Minibinder design against the small subunit of nitrite reductase

A valine flanked by two histidines marks the site on the small subunit of nitrite reductase (NAD(P)H). It lies in a loop beside strands that mix leucines with charged and aromatic residues. Every structure and binding outcome described here comes from computational prediction, not from measurement.

Target sequence: MADDVSSRSAQPGLVDAGPAADYRPGVPRLLSINGKEVGVVRWGDRFFAIWNHCPDQGGPLCAGTVRALLAGGLSGAHVHLSLDEARPTIACPWHHYEFDLETGRELRGGGRKAITYPVEVRNGRVYVKSGRAEHE

Starting binder, 66 residues: SPRVLREMKEAVRERFFFRFIRRNPSPEAYELYDRFLSKIDRADNIEELERTPEEFIRDYERLEAA

Co-folded model of the target and the binder:
Amino acid sequence: MADDVSSRSAQPGLVDAGPAADYRPGVPRLLSINGKEVGVVRWGDRFFAIWNHCPDQGGPLCAGTVRALLAGGLSGAHVHLSLDEARPTIACPWHHYEFDLETGRELRGGGRKAITYPVEVRNGRVYVKSGRAEHE
Amino acid sequence: SPRVLREMKEAVRERFFFRFIRRNPSPEAYELYDRFLSKIDRADNIEELERTPEEFIRDYERLEAA
């Protein structure tokens, strides 16, 4: 049958993460990629994938809270707050280290980086590129 | 918007708890945090909300200097 595409569409390095419509915004869905547990997060029309392993002590990062980036800064004695709804973040449930879901970089200059994976959406389905985790 | 304010409050509560209280707990820090939470709850707009971190940071720095 020519429609058994799932076994053949699993190109080297691509993992089918299911229909985009199945994702609730901000709620990670877990899948296995090369023996690693990866969380896939929908945010608006965009998708992100991050290894379920906090770089601090290995906590279950994808059990954490996903939110719009809370940005804060000082101007003299004043704090200015804004919520950047285009930039989703995830906070590890163990110690609340916060990471940008797009880049994996720790917010607020902490220097840690969580491992992320490129995500593509084609014909309403989500695909995660399973590159080398140590590079990302 | 009421939704954005609510989301900011939640984010501020969590970030400040973990940044200032969880890592260095003390009865004095918890008392300061409780007052902070009360002020957040009463904030009706972003400008009011912004004043609560300003006060908390100043009070926390005095606590650490002691």
């Amino acid at each position: 049958m020519a429609d058994d595409v799932s076994s053949r569409s699993a190109q080297p390095g691509l993992v089918d993460a299911g229909p985009a419509a199945d994702y609730r915004p901000g709620v990670p869905r877990l899948l296995s990629i090369n023996g690693k547990e990866v969380g896939v997060v929908r945010w608006g029309d965009r998708f992100f994938a991050i290894w379920n392993h906090c770089p601090d002590q290995g906590g279950p990062l994808c059990a954490g809270t996903v939110r719009a980036l809370l940005a804060g800064g000082l101007s003299g004695a004043h704090v200015h707050l804004s919520l950047d709804e285009a930039r989703p973040t995830i906070a590890c449930p163990w110690h609340h280290y916060e990471f940008d879901l797009e880049t994996g970089r720790e917010l607020r200059g902490g220097g840690r980086k969580a491992i992320t994976y490129p995500v593509e959406v084609r014909n309403g389905r989500v695909y995660v590129k399973s590159g080398r985790a140590e590079h990302e | 918007s009421p939704r954005v304010l609510r989301e900011m409050k939640e984010a501020v509560r969590e970030r400040f708890f973990f940044r200032f209280i969880r890592r260095n707990p003390s009865p004095e820090a918890y008392e300061l945090y409780d007052r902070f939470l009360s002020k957040i709850d009463r904030a009706d707009n972003i400008e009011e909300l912004e004043r609560t971190p300003e006060e908390f940071i100043r009070d926390y720095e005095r606590l650490e200097a002691a």

The binder lays helix 1 across the target's strands and helix 3 against the loop carrying that valine, V79. Each variant is made from, and compared with, the best design so far, called the reference.

The first variant, A11E/P53W, changes binder A11, which rests on target L70, and binder P53, which rests on target V79. It is a far poorer predicted binder, with no reliable pose. A charge beside leucine or an oversized ring beside valine could be responsible, but the two effects cannot be separated.

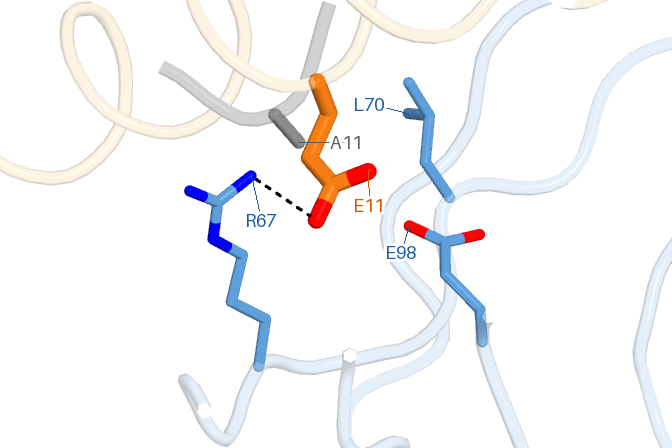
Binder edit A11E near target R67, L70 and E98, with the old side chain gray, the new one orange and target residues blue. Dashes in these pictures mark polar contacts in a single prediction; only those that persist from model to model count as bonds in the text.

R3E/V4R/M8S/A11R rewrites the start of helix 1. Binder R3 forms a salt bridge with target E85, while V4, M8 and A11 together cover target L70, L81, S82 and L83. The set is expected to hurt badly, and the binder cannot be placed with confidence. Reversing a paired charge while putting polar side chains on a leucine patch probably removes too much complementarity.

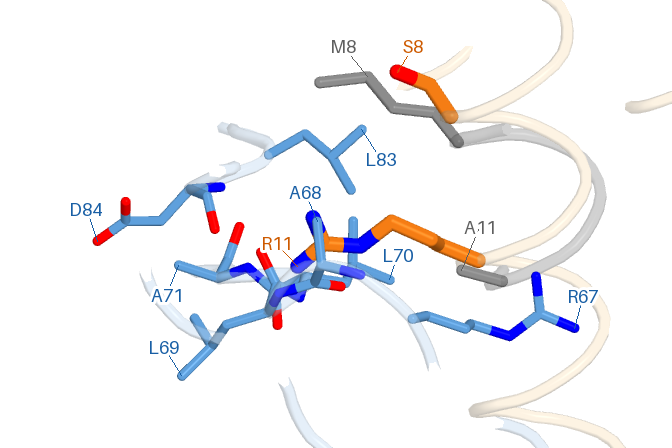
M8S and A11R, laid onto the earlier pose, near target R67, L70 and L83.

In E7Y/V12Y/R15W/R23E, the best-connected residue replaced is binder R15, which pairs with target E98 and both packs against L70 and hydrogen-bonds to its backbone. Binder E7 touches target L83, V12 grazes L70 and L81, and R23 grazes H95 and Y97. Predicted binding is much poorer, and no dependable pose emerges. Three new aromatic rings may crowd the interface, though no single edit can be blamed.

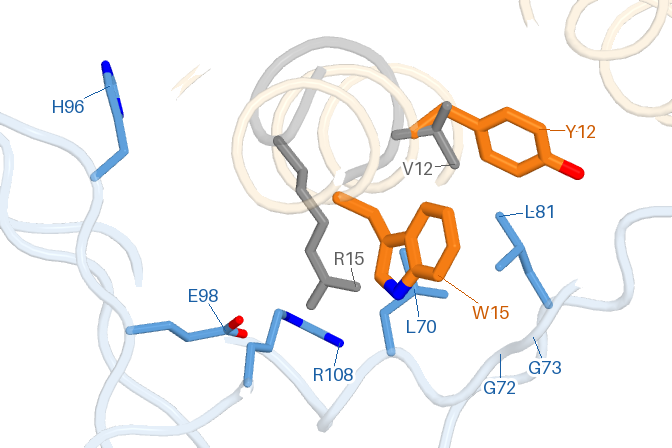
R15W and V12Y with target L70, L81, E98 and R108.

P53I replaces only the helix 3 proline that touches target V79. This is expected to help greatly, and the variant becomes the reference. Isoleucine keeps V79 and also reaches target L81. It likely fills the nonpolar space more fully, and removing a proline may also steady the helix by restoring a backbone hydrogen bond.

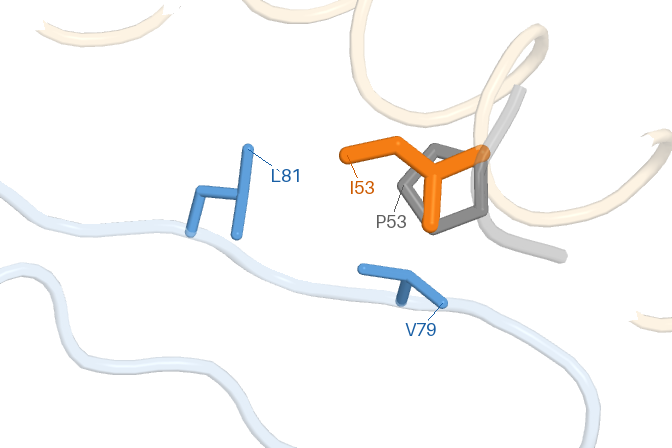
P53I beside target V79 and L81.

M8L alters the helix 1 methionine lying across target L81, S82 and L83. The result is a far poorer predicted binder. Leucine retains S82 and L83 but loses L81 in this model. Since both side chains are hydrophobic, shape is the likely issue: methionine is longer, unbranched and more flexible.

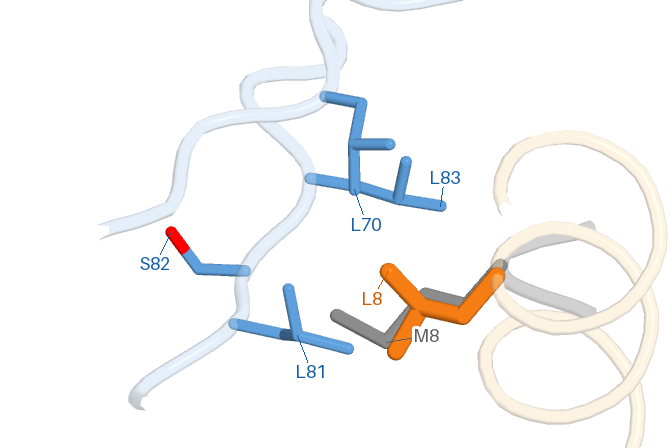
M8L among target L70, L81, S82 and L83.

M8L/F18V combines that edit with a change to binder F18, which sits on target H96. The pair is also expected to hurt greatly. V18 touches target H96 and Y97, binder R22 gains target H95 and Y97, and binder E14 comes close to the like-charged target E98. Here L8 does reach L81, so that contact alone does not explain the apparent preference for methionine, which may reflect a finer difference in fit.

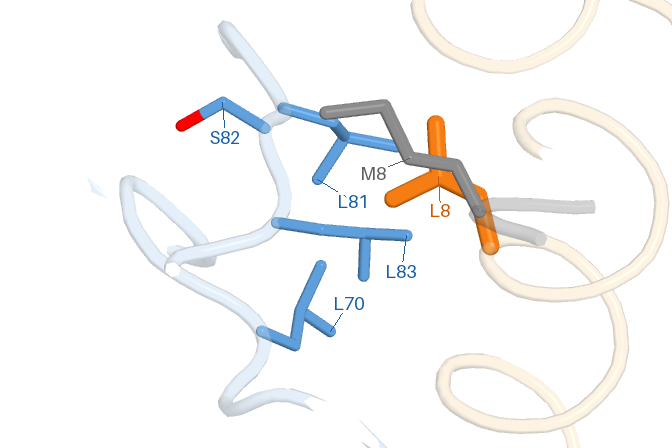
The M8L edit of M8L/F18V, with target L70, L81, S82 and L83.

E14D shortens a helix 1 acid that forms a salt bridge with target R67, hydrogen-bonds to T65 and H96, and lies against H96. Predicted binding is about the same, and the reference stays. D14 keeps the salt bridge and packing, but the hydrogen bonds go, as does a bridge from binder E10 to R67. Those links seem to contribute little.

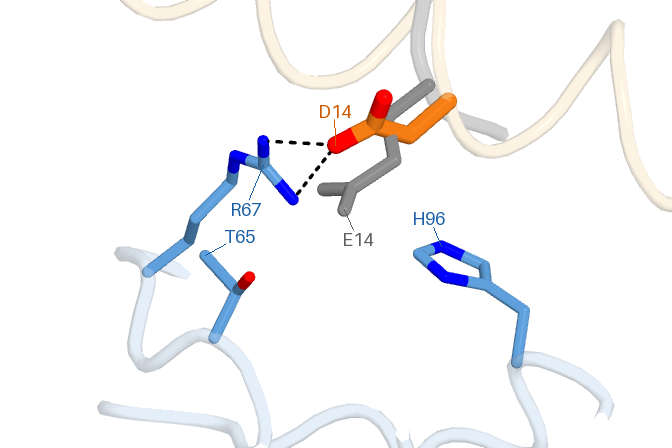
E14D facing target T65, R67 and H96.

On helix 3, E54L replaces a glutamate that contacts target H78 and V79 and hydrogen-bonds to the V79 backbone. The edit is expected neither to help nor to hurt, and is not kept. Leucine touches only V79, suggesting that the hydrogen bond is dispensable or that nonpolar contact makes up for it.

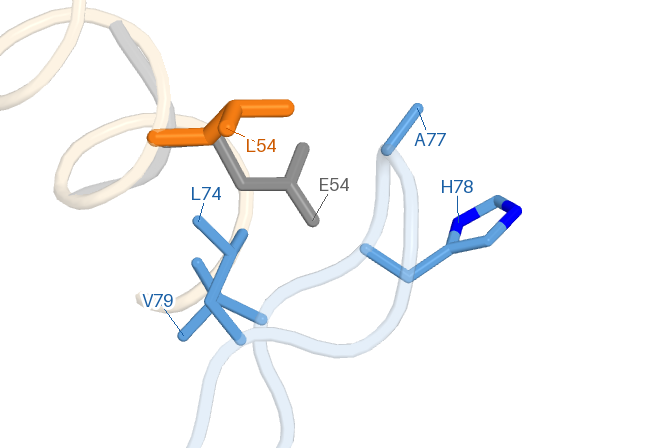
E54L near target A77, H78 and V79.

E14I removes the charge from the binder residue that engages target T65, R67 and H96. This variant is an equally good predicted binder, or nearly so, and the reference is unchanged. Isoleucine keeps only the packing on H96. Even the salt bridge appears optional, perhaps because pairing the charges barely repays the cost of stripping their water.

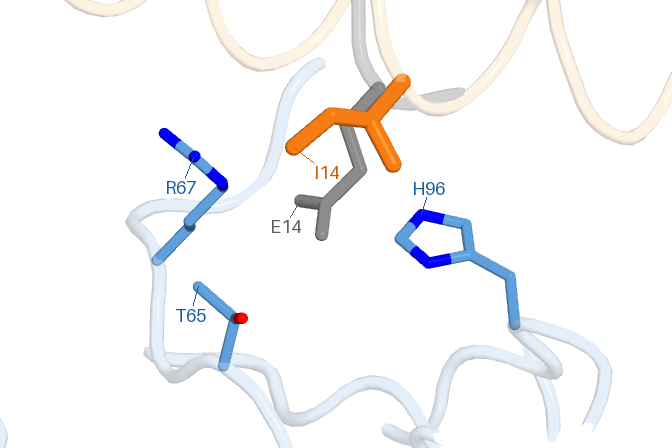
E14I with target T65, R67 and H96.

E7T/E14D/F18Y/I57N spans both contact helices. Binder E7 touches target L83 near the like-charged E85, E14 pairs with target R67, F18 rests on target H96, and I57 only brushes target V79. Together the edits are expected to help, and all four enter the reference.

T7 now contacts target R67 and L83, D14 holds R67 and H96, and Y18 lies against Y97 and R108. N57 touches target S75 and hydrogen-bonds to the backbone of L74 and G76, while binder I53 loses target L81. Relief of charge repulsion and the new loop bonds are plausible causes, but only E14D has been tried alone, and it was neutral.

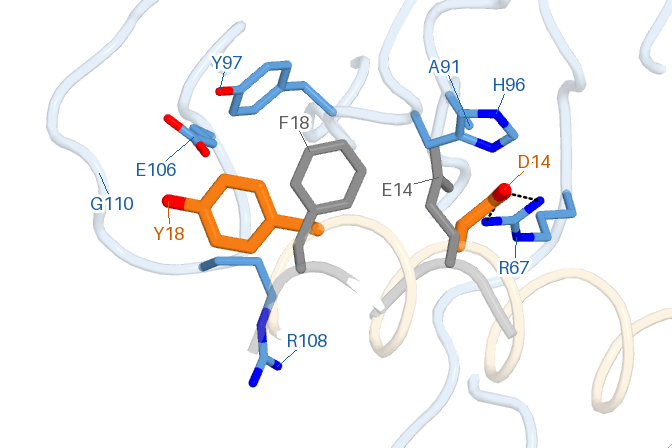
E14D and F18Y, with the old binder laid onto the new pose, near target R67, H96, Y97 and R108.

R15L/E54K changes two well-connected residues. Binder R15 bonds to target E98 and the L70 backbone and also touches L74 and R108, while binder E54 runs along target A77, H78 and V79. The variant is a poorer predicted binder and is set aside. L15 keeps only L74 and R108, K54 keeps only A77, and binder I53 loses a contact with target L74. Thinner packing on either helix could account for the decline.

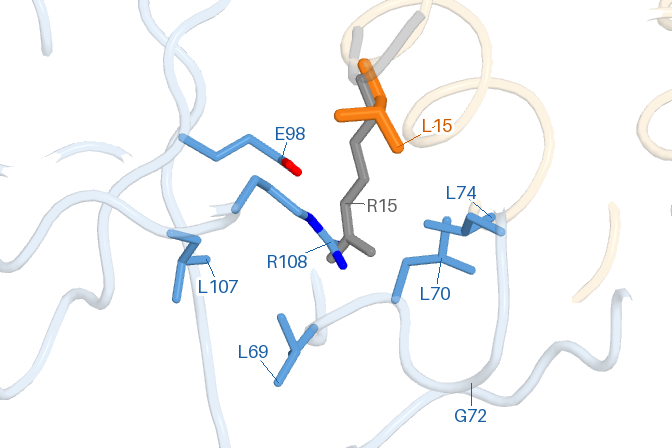
R15L near target L70, L74, E98 and R108.

F17Y/I53L edits binder F17, against target H95 and H96, and binder I53, against target L74 and V79. Little change in binding is expected, and neither edit is carried forward. Y17 keeps both histidines, L53 adds target L81, and binder R3 loses its bridge to target E85. Position 53 appears to accept either aliphatic shape.

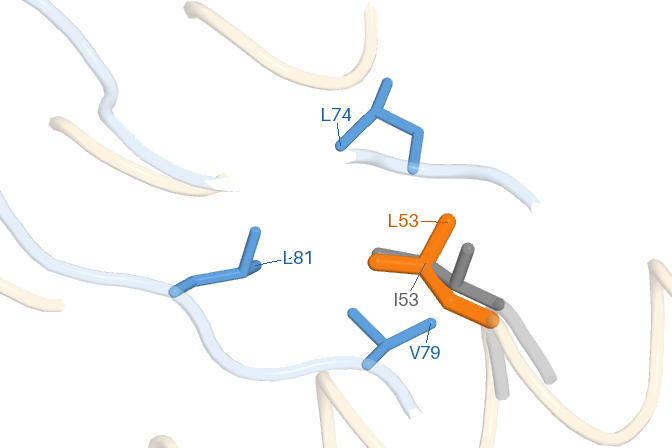
I53L with target L74, V79 and L81.

R15Y/R22L replaces two helix 1 arginines, the first paired with target E98 and the second hydrogen-bonded to target H95 and Y97. This gives a better predicted binder, which becomes the reference. Y15 lies against target L74 and R108, and L22 against H95 and Y97. Binder Y18 gains packing on target H96 and E98, plus a hydrogen bond to E98. Less positive charge near target R108 may help, with Y18 taking over as the partner of E98, although neither edit is isolated.

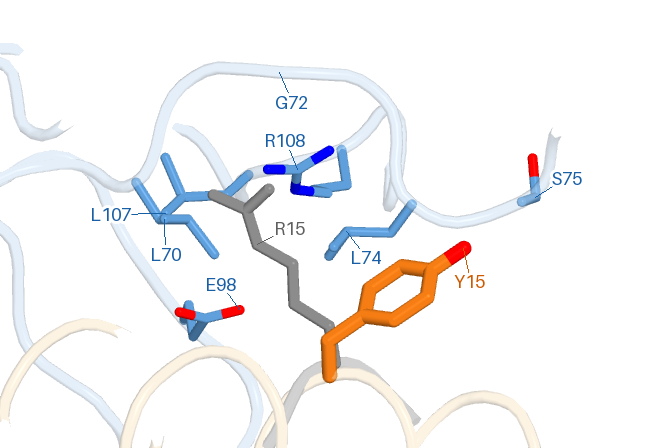
R15Y among target L70, L74, E98 and R108.

F17Y, now alone, adds a hydroxyl to the binder ring on target H95 and H96. Predicted binding holds level, so F17 stays. Tyrosine makes the same contacts, which suggests that the hydroxyl adds nothing useful.

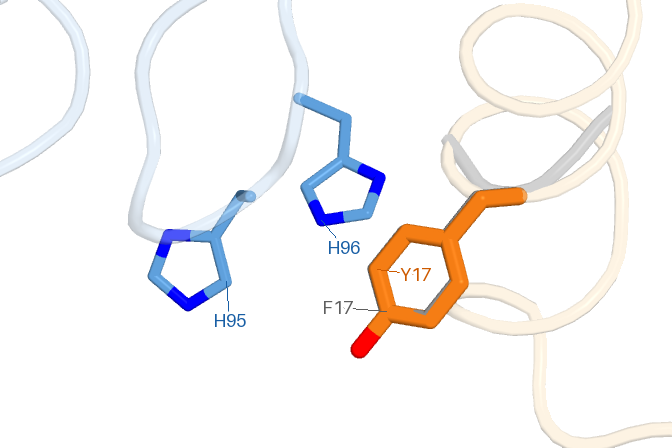
F17Y beside target H95 and H96.

L22I moves the branch point of the binder side chain that touches target H95 and Y97. The edit is expected to hurt and is dropped. I22 has no stable target contact, binder Y18 loses target H96 and E98, and binder D14 comes close to the like-charged E98. Branching next to the backbone probably spoils the reach to the rings and unsettles neighboring contacts.

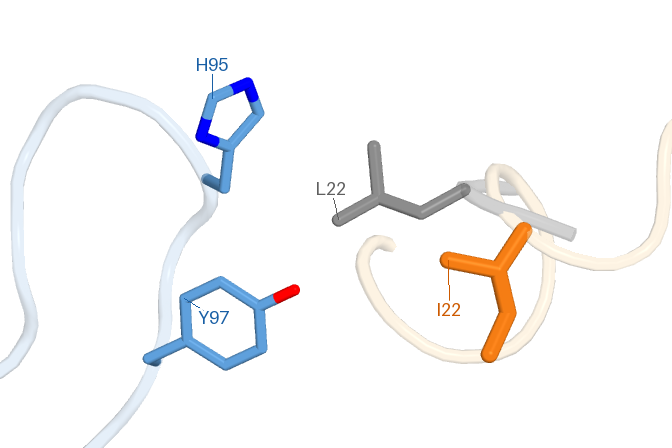
L22I beside target H95 and Y97.

A11L/Y15H enlarges binder A11, against target R67 and L70, and shrinks binder Y15, against target L74 and R108. It is a far poorer predicted binder and adopts a different pose. L11 meets target G72 and R108 instead, and H15 keeps only L74. Leucine may not fit where the helix approaches the target so closely, though Y15H could share the blame.

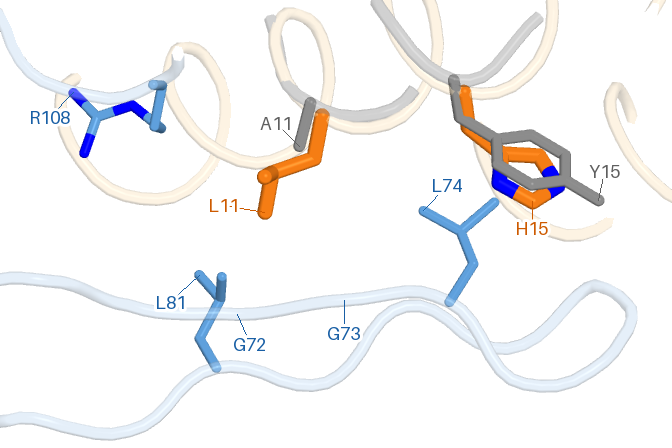
A11L and Y15H, with the old binder laid onto the new pose, near target G72, L74 and R108.

The best design overall carries E7T/E14D/R15Y/F18Y/R22L/P53I/I57N. It is a far better predicted binder than the start, with a confidently modelled interface.

Final sequence: SPRVLRTMKEAVRDYFFYRFILRNPSPEAYELYDRFLSKIDRADNIEELERTIEEFNRDYERLEAA

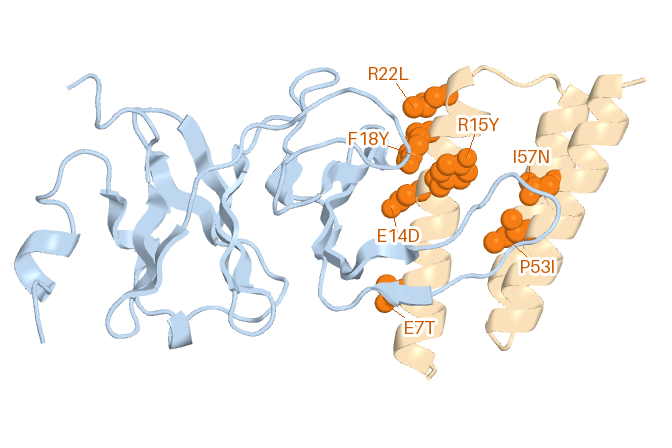
The whole final complex, with the target pale blue, the binder pale orange and side chains that differ from the start as orange spheres.

The predictions favor well-fitted nonpolar side chains over target L70, L74, V79, L81 and L83. The clearest evidence supports methionine at binder position 8 and isoleucine at 53, where leucine also seems acceptable. At the aromatic end of the site, around target H95 and Y97, they favor leucine at binder position 22. Tyrosines at 15 and 18, threonine at 7 and an asparagine at 57 that bonds to the target's loop backbone are favored too, though only as parts of combined edits. Binder position 14 tolerates either acid or isoleucine, 17 phenylalanine or tyrosine, and 54 glutamate or leucine.

The predictions argue against proline at binder position 53, leucine at 8 and isoleucine at 22, so even conservative swaps need checking. Keeping position 11 small is prudent: every variant that enlarges it is a far poorer predicted binder, although each carries other edits as well.